A binder at this site has to satisfy several kinds of chemistry at once: positively charged arginines, a patch of aromatic and aliphatic side chains, and loops whose backbones offer hydrogen bonds. The target is a Rossmann fold domain-containing protein from Erythrobacter sp.

Target sequence: MALAQYQVSELPESPLEASAAFFAEHLDAARSVACGGDLLIILPSAGPDHAEWRQAVARDMARDAAPSRVNVIGAGDQAQKETLIRYLADAKGVTGHYSQTND

Starting minibinder, 84 residues: QSESSESERERRRRERAEELIKQAVGFLRFLKKNGISQEGESSEDKEDIVENIMYQILADEGDDRYDADFFKELLKLYEEEMSQ

In silico complex, binder last:
């Protein structure tokens, strides 16, 4: 089964504004995709001050969409992004996870 | 026969749990090997990982109730796999 991708091109730089924007602009669409199967949410690269809200999104959306998997990545390095997408497509035990690529 | 069917169901659940836990731990090792998650980066709480796997299995079985005994079993499997 193919892994659906929901890509977010831009978010505000501060964690509070970024999380607010994600919930306001993307949550409903992402939940709709997750109803149909496994989902990877791809966010812009961000520093560690974004990790908590991003991990909470991954955890809570995965619980909401079970048995669909939902994972989140912060995509900086393109090669690492592509490698993660390939790995996550087949890793049925990986759900509710947030990771940030280098860069 | 019904007892055999229940024992087979328990075996399948356990095999599913072991497979999913191995994949979850394997992913953490994959991230480390590829330099994607460095030490000190906020990674997933092991309890959150295990709880999400529990709900995934239970949802596949048509059950959405929290199962504390199953959670503890999964947490043990996770910790054993991490120690490998």
């Amino acid at each position: 089964m193919a892994l659906a991708q929901y890509q977010v091109s831009e978010l505000p730089e501060s964690p509070l504004e970024a999380s607010a924007a994600f919930f306001a602009e993307h949550l409903d669409a992402a939940r709709s995709v997750a109803c149909g199967g496994d989902l990877l949410i791809i966010l812009p690269s961000a520093g560690p001050d974004h990790a908590e809200w991003r991990q909470a999104v991954a955890r809570d959306m995965a619980r909401d969409a079970a048995p669909s998997r939902v994972n989140v990545i912060g995509a900086g390095d393109q090669a690492q992004k592509e490698t993660l997408i390939r790995y996550l497509a087949d890793a049925k035990g990986v759900t509710g996870h947030y990771s940030q690529t280098n860069d | 026969q019904s007892e055999s069917s229940e024992s087979e169901r328990e075996r399948r659940r356990r095999e599913r749990a072991e497979e999913l836990i191995k994949q979850a731990v394997g992913f953490l090792r994959f991230l480390k090997k590829n330099g994607i998650s460095q030490e000190g980066e906020s990674s997933e709480d092991k309890e959150d990982i295990v709880e999400n796997i529990m709900y995934q299995i239970l949802a596949d079985e048509g059950d959405d109730r929290y199962d504390a005994d199953f959670f503890k079993e999964l947490l043990k499997l996770y910790e054993e796999e991490m120690s490998q």

All structures and changes in binding described here come from computation, not measurement.

The binder's first helix lies against target Tyr87 and the Lys92–Gly93 loop. A connecting loop leads to its second helix, which faces target Arg59, Arg63 and Pro67. Each design is made from, and compared with, the best design so far.

## Design 1: L20Y/D45L/D48E

Binder Leu20 rests against target Lys92 and Gly93, Asp45 grazes target Gln55, and Asp48 forms salt bridges with target Arg59 and Arg63. The design is a better predicted binder, and its substitutions carry forward. Tyr20 and Leu45 keep their predecessors' partners, Glu48 pairs only with Arg59, and the backbone of binder Asn34 gains a hydrogen bond to target Gln80. Tyrosine may cover the loop more fully, though its contribution is not isolated.

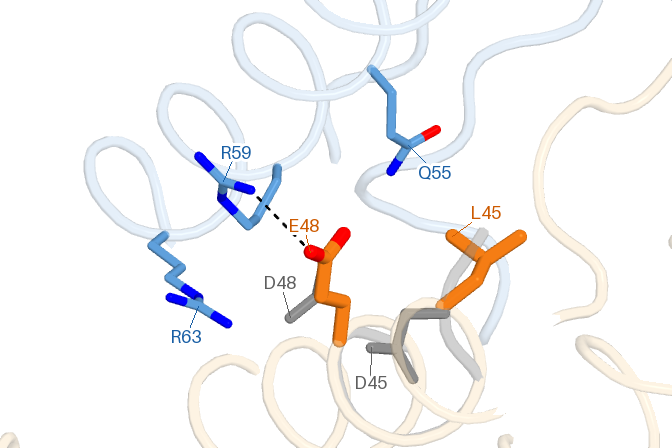
D48E and D45L, old side chains gray and new ones orange, with target Gln55, Arg59 and Arg63 in blue. Each close-up shows one of several predicted models, with close polar atoms joined by dashes; a bond that most other predictions lack is treated as absent in the text.

## Design 2: G35Q/Q38V/A59W

In the binder's loop, the Gly35 backbone hydrogen-bonds to target Asn102, and Gln38 to target His97. Binder Ala59 sits against target Ala66 and Pro67. This is a far poorer predicted binder. Val38 loses the hydrogen bond, while Gln35 and Trp59 keep the old contacts. The lost bond or the loss of glycine's flexibility could contribute.

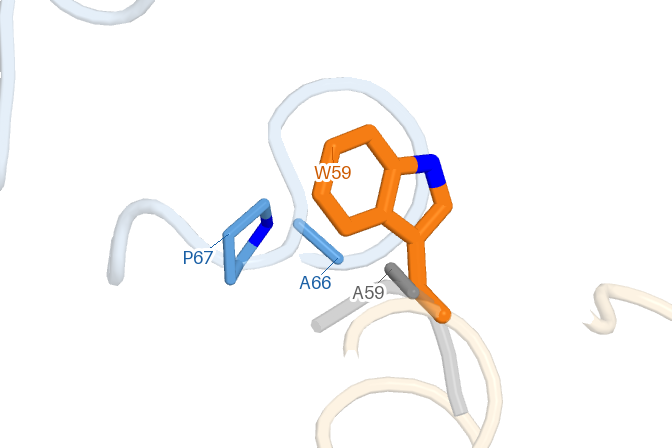
A59W beside target Ala66 and Pro67.

## Design 3: I53S/Y55L/Q56M

On the second helix, Ile53 skims target Gly93, Tyr55 lies along target Arg63, and Gln56 contacts target Pro67 and bonds to the Lys92 backbone. The result is a much poorer predicted binder. Leu55 adds target Ala66 and Met56 adds target Thr95, but the Lys92 bond disappears. Extra nonpolar contact apparently fails to compensate, and Ser53 may destabilize the helix.

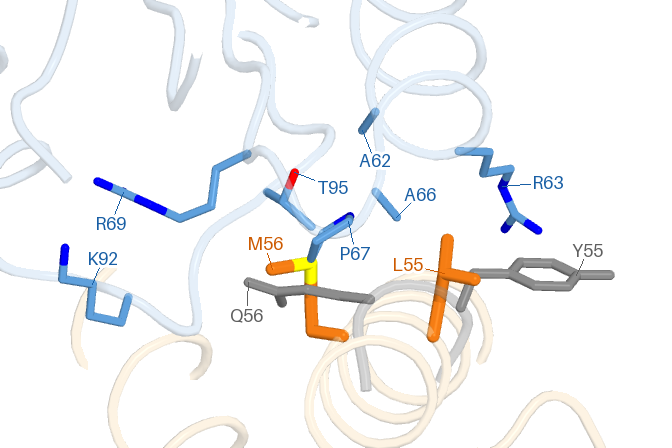
Q56M and Y55L near target Arg63, Ala66, Pro67, Lys92 and Thr95.

## Design 4: Y20F/F30Q/Y55K

Binder Tyr20 covers target Lys92 and Gly93, Phe30 meets target Thr83 and Tyr87, and Tyr55 meets target Arg63. The substitutions give a far poorer predicted binder. It cannot be placed reliably on the target, so its contacts are unknown. Removing the Phe30 ring from the hydrophobic patch is a plausible cause.

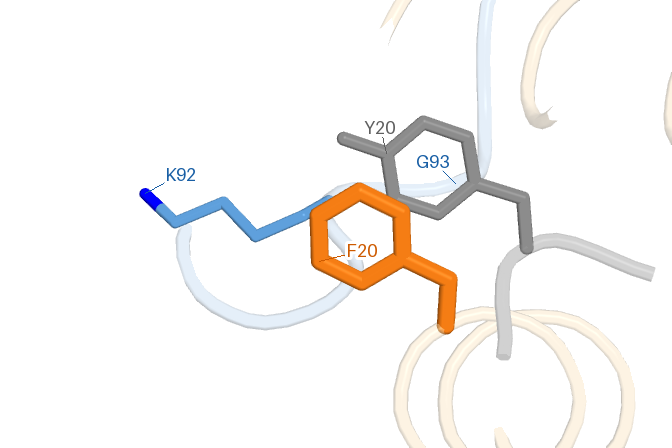
Y20F with target Lys92 and Gly93.

## Design 5: Q38I/E39D/Q56Y

Binder Gln38 bonds to target His97, Glu39 touches target Ala51, and Gln56 bonds to the target Lys92 backbone. This design is a poorer predicted binder. Tyr56 bonds to the target Pro67 backbone instead, but Ile38 and Asp39 make no lasting contact. Binder Ser37 loses its backbone bond to target Gln100, and binder Glu48 its salt bridge, suggesting that the loop and nearby helix loosen.

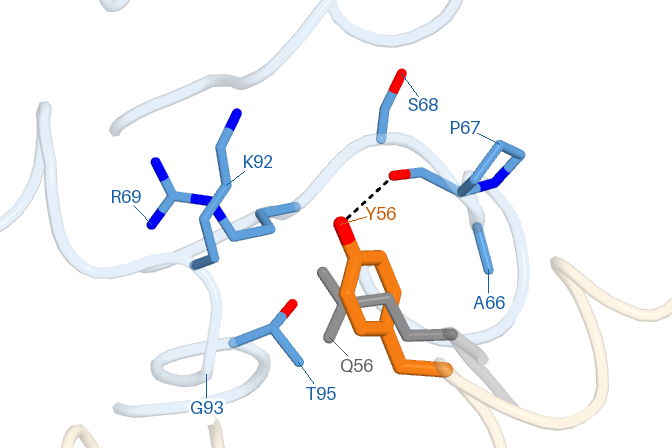
Q56Y among target Pro67, Arg69, Lys92 and Thr95.

## Design 6: G35K/E48Y/N52M

Binder Gly35 bonds to target Asn102, Glu48 pairs with target Arg59, and Asn52 bonds to that arginine's backbone. A poorer predicted binder results. Lys35 keeps its backbone bond, Tyr48 trades the salt bridge for bonds to the target backbone, and Met52 makes only glancing contacts. Binder Gln38 also loses its bond and Tyr55 its contact with target Arg63, so the cost may be spread out.

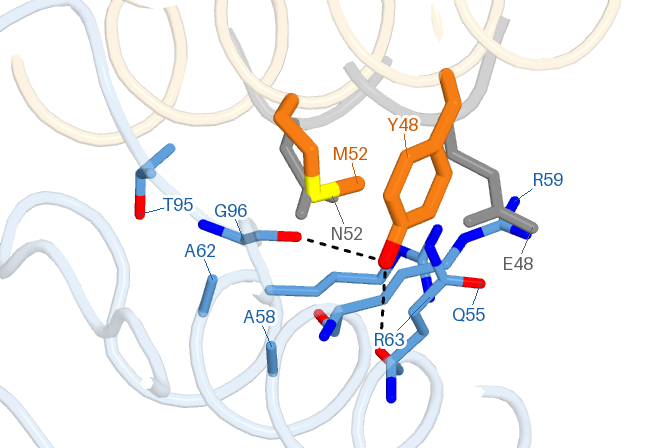
N52M and E48Y near target Arg59, Arg63, Thr95 and Gly96.

## Design 7: A24T/E48D/A59L

Binder Ala24 brushes target Gly93 and Val94, Glu48 pairs with target Arg59, and Ala59 touches target Ala66 and Pro67. The combination is a poorer predicted binder. Thr24 gains a bond to the Gly93 backbone, Asp48 keeps the salt bridge, and Leu59 loses Pro67. These contacts do not clearly explain the decline.

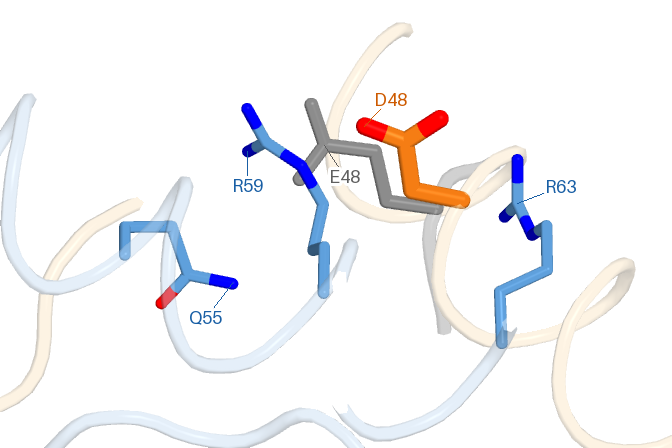
E48D with target Gln55, Arg59 and Arg63.

## Design 8: Y20M/F27L/E51F

Binder Phe27 nestles among target Leu84, Tyr87, Leu88, Val94 and His97. Binder Tyr20 covers target Lys92 and Gly93, and Glu51 pairs with target Arg63. This is a far poorer predicted binder. Met20 keeps its partners, but Leu27 no longer reaches Leu84 or Leu88, and Phe51 touches Arg63 without a salt bridge. An underfilled hydrophobic patch probably contributes.

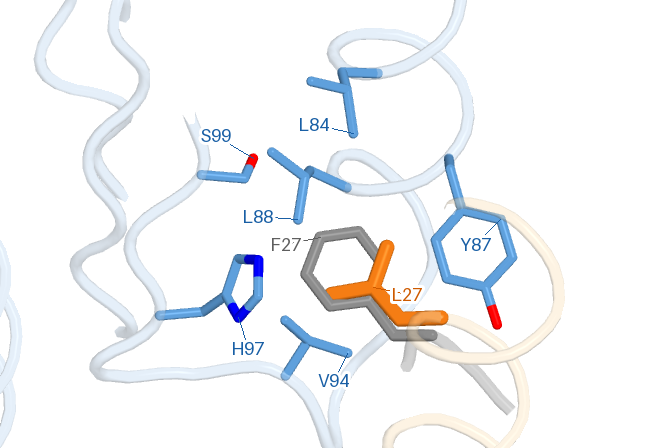
F27L among target Leu84, Tyr87, Leu88, Val94 and His97.

## Design 9: L28F/E51D/N52R

Binder Leu28 grazes target His97, Glu51 pairs with target Arg63, and Asn52 bonds to the target Arg59 backbone. Replacing them yields a poorer predicted binder. Phe28 meets His97 more fully, but the shorter Asp51 loses its partner and Arg52 lands close to Arg59. A lost attraction and a new repulsion likely outweigh the added packing.

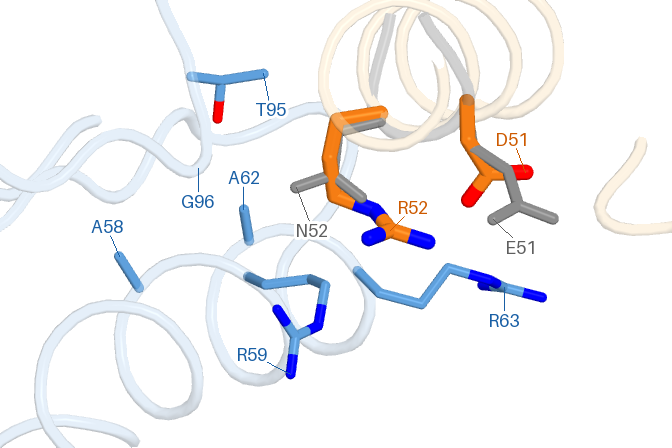
N52R and E51D near target Arg59, Arg63, Thr95 and Gly96.

## Design 10: F27Y/E51Q/A59M

Binder Phe27 fills the hydrophobic patch, Glu51 pairs with target Arg63, and Ala59 touches target Ala66 and Pro67. Predicted binding is about unchanged, and the substitutions are not kept. Tyr27 preserves the ring's contacts and adds a hydrogen bond to target Ser99, while Gln51 loses the salt bridge and Met59 loses Pro67. These effects may cancel, or each may be small.

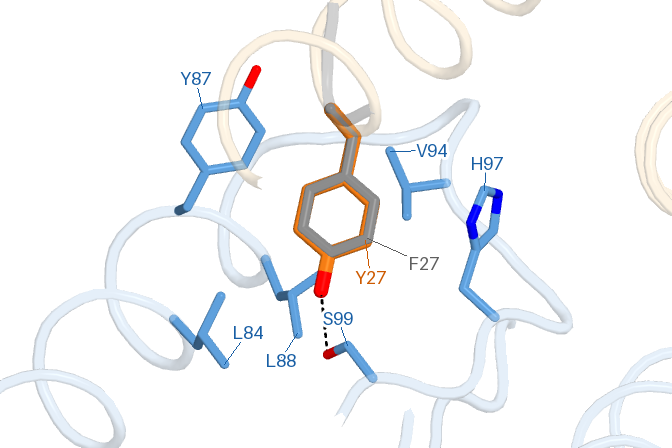
F27Y with target Leu84, Tyr87, His97 and Ser99.

## Design 11: G26S/E48D/Y55K

The binder's Gly26 backbone bonds to target Tyr87, while Glu48 and Tyr55 meet target Arg59 and Arg63, respectively. The design is a comparable predicted binder and is set aside. Ser26 loses the bond, Asp48 shifts its salt bridge to Arg63, and Lys55 still lies along Arg63. This tolerance of Y55K suggests that Y20F or F30Q matters more in design 4.

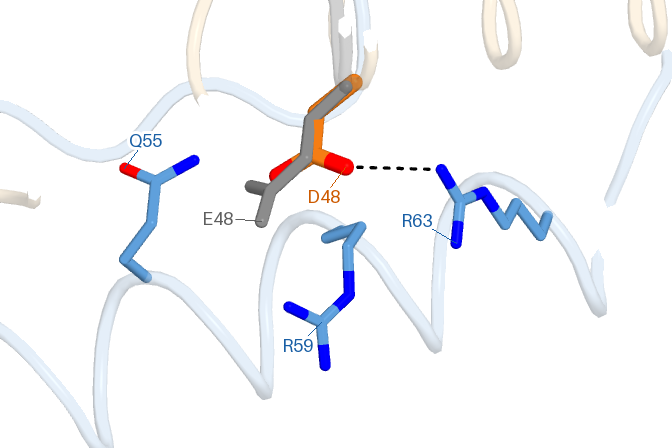
E48D beside target Gln55, Arg59 and Arg63.

## Design 12: Q23D/G40L/Q56K

Binder Gln23 bonds to the backbone of target Lys92 and Gly93, Gly40 has no stable partner, and Gln56 bridges target Pro67 and Lys92. This is a better predicted binder and becomes the best design so far. Asp23 keeps the bonds and adds packing against Gly93, Leu40 reaches target Gln55, and Lys56 bonds to the Pro67 backbone. Binder Asn52 moves its backbone bond to target Thr95. Together these gains seem to outweigh hydrogen bonds lost by binder Ser37 and Gln38.

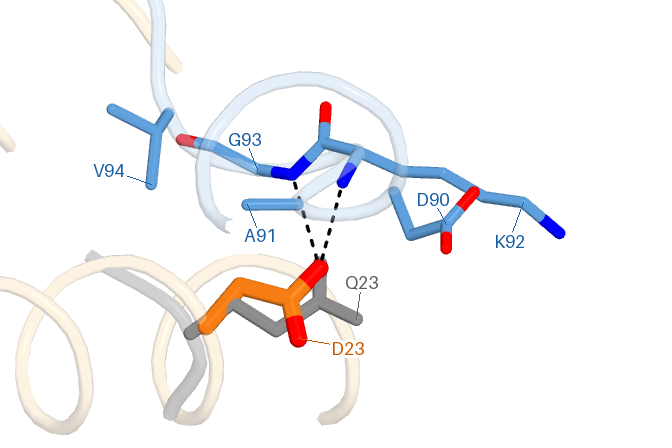
Q23D against target Ala91, Lys92 and Gly93.

## Design 13: E19R/Y20W/A59G

Binder Glu19 brushes target Lys92, Tyr20 covers the same loop, and Ala59 touches target Ala66 and Pro67. The outcome is a poorer predicted binder. Arg19 has no lasting contact, Trp20 finds no additional partner, and Gly59 only skims Pro67. Losing alanine's methyl group may cost both packing and helix stability.

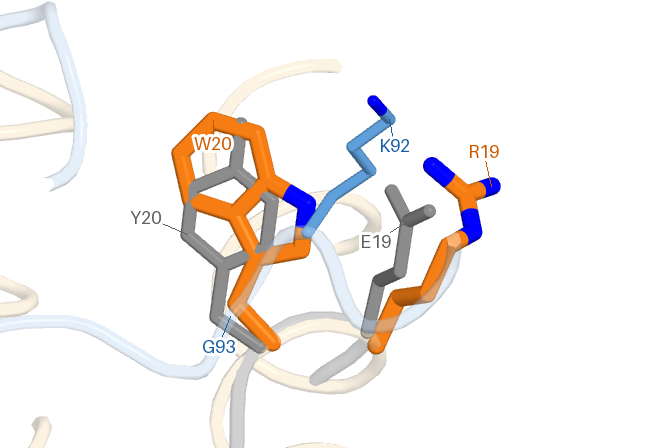
Y20W and E19R near target Lys92 and Gly93.

## Design 14: L40H/E48W/N52L

Binder Leu40 touches target Gln55, Glu48 pairs with target Arg59, and Asn52 bonds to target Arg63 and Thr95. The design is neither a clearly better nor a clearly poorer predicted binder, and is not kept. His40 disengages, Trp48 lies against Arg59, and Leu52 fits among target Arg59, Ala62, Arg63 and Thr95. Nonpolar packing, with a new bond from binder Tyr55 to target Arg63, may replace the lost polar interactions.

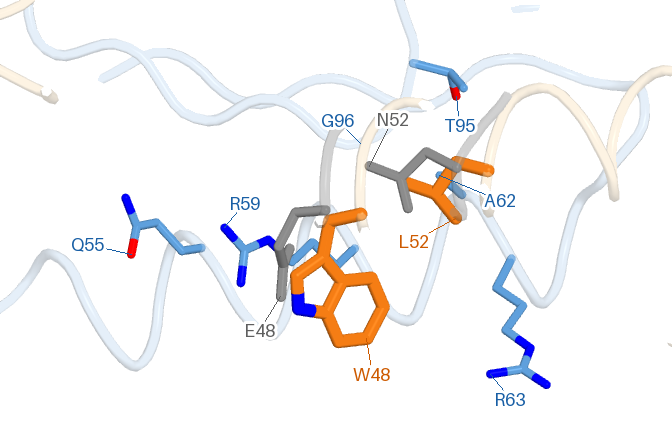
N52L and E48W with target Arg59, Ala62, Arg63 and Thr95.

## Design 15: I36V/E48A/K56R

Binder Ile36 contacts target Gln80 and Leu84, Glu48 pairs with target Arg59, and Lys56 meets target Pro67 and Arg69. These substitutions make a poorer predicted binder. Val36 makes only faint contacts, and Arg56 adds a bond to the target Lys92 backbone but puts its charge near Arg69. Binder positions 48 and 51 both lose their salt bridges, probably a cost when little packing replaces them.

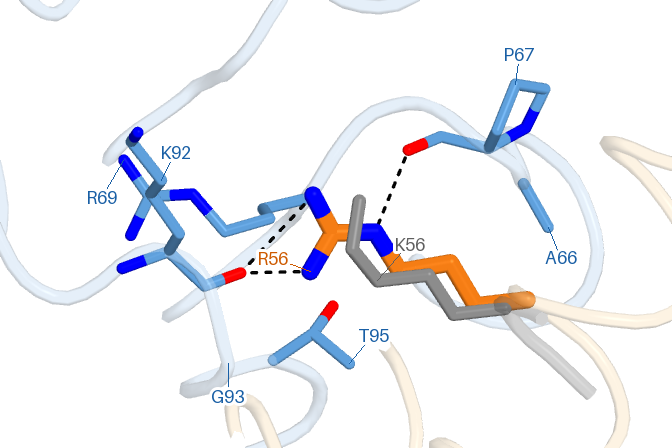
K56R near target Pro67, Arg69 and Lys92.

## Design 16: R16L/N34M/D60M

Binder Arg16 has no stable partner, Asn34 bonds through its backbone to target Gln80, and Asp60 touches target Pro67. The design is a better predicted binder and is kept. Leu16 remains unengaged and Met60 retains Pro67. Met34 keeps the bond and adds packing against target Gln80, Thr83 and Leu84, a plausible source of the gain, though not one tested alone.

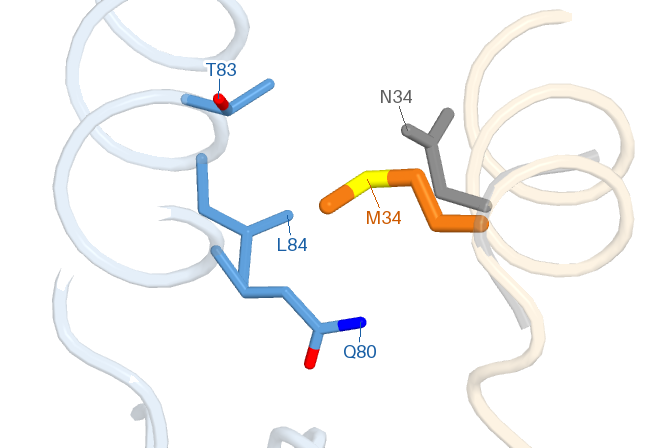
N34M against target Gln80, Thr83 and Leu84.

## What the predictions favor

Design 16 is the best overall, a far better predicted binder than the start, with a confidently modelled interface. It carries R16L/L20Y/Q23D/N34M/G40L/D45L/D48E/Q56K/D60M.

Final sequence: QSESSESERERRRRELAEEYIKDAVGFLRFLKKMGISQELESSELKEEIVENIMYKILAMEGDDRYDADFFKELLKLYEEEMSQ

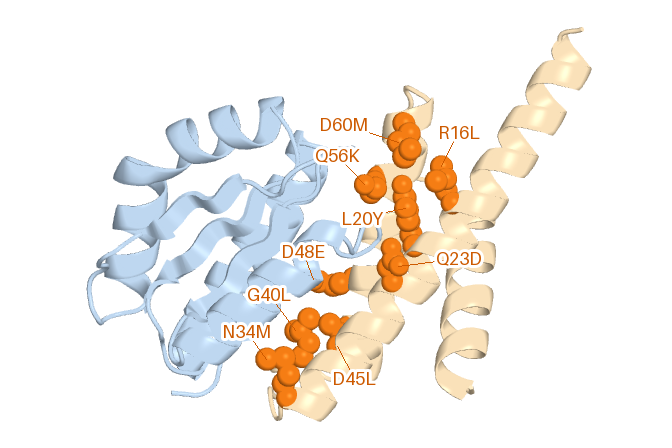
The final complex, with the target pale blue, the binder pale orange and side chains changed from the start as orange spheres.

Because substitutions come in groups, preferences at single positions are inferences. On the binder's first helix, the predictions favor covering the patch around target Tyr87 with an aromatic ring at 27, supported by Phe30 and Met34. Binder Tyr20 and Asp23 suit the target's Lys92–Gly93 loop. The binder's own loop fares best with flexible Gly35, nonpolar Ile36 and Leu40, and hydrogen-bonding Gln38.

On the second helix, Glu48, Glu51 and Asn52 complement target Arg59 and Arg63, although the nonpolar pair Trp48 and Leu52 is tolerated. Around target Pro67, the favored binder residues are Lys56 to donate hydrogen bonds to the backbone, and small Ala59 with Met60 for packing.

The predictions disfavor designs that remove the binder's ring at 27 or 30, replace Gly35, put arginine at 52 beside target Arg59, or give up both salt bridges without adding substantial packing.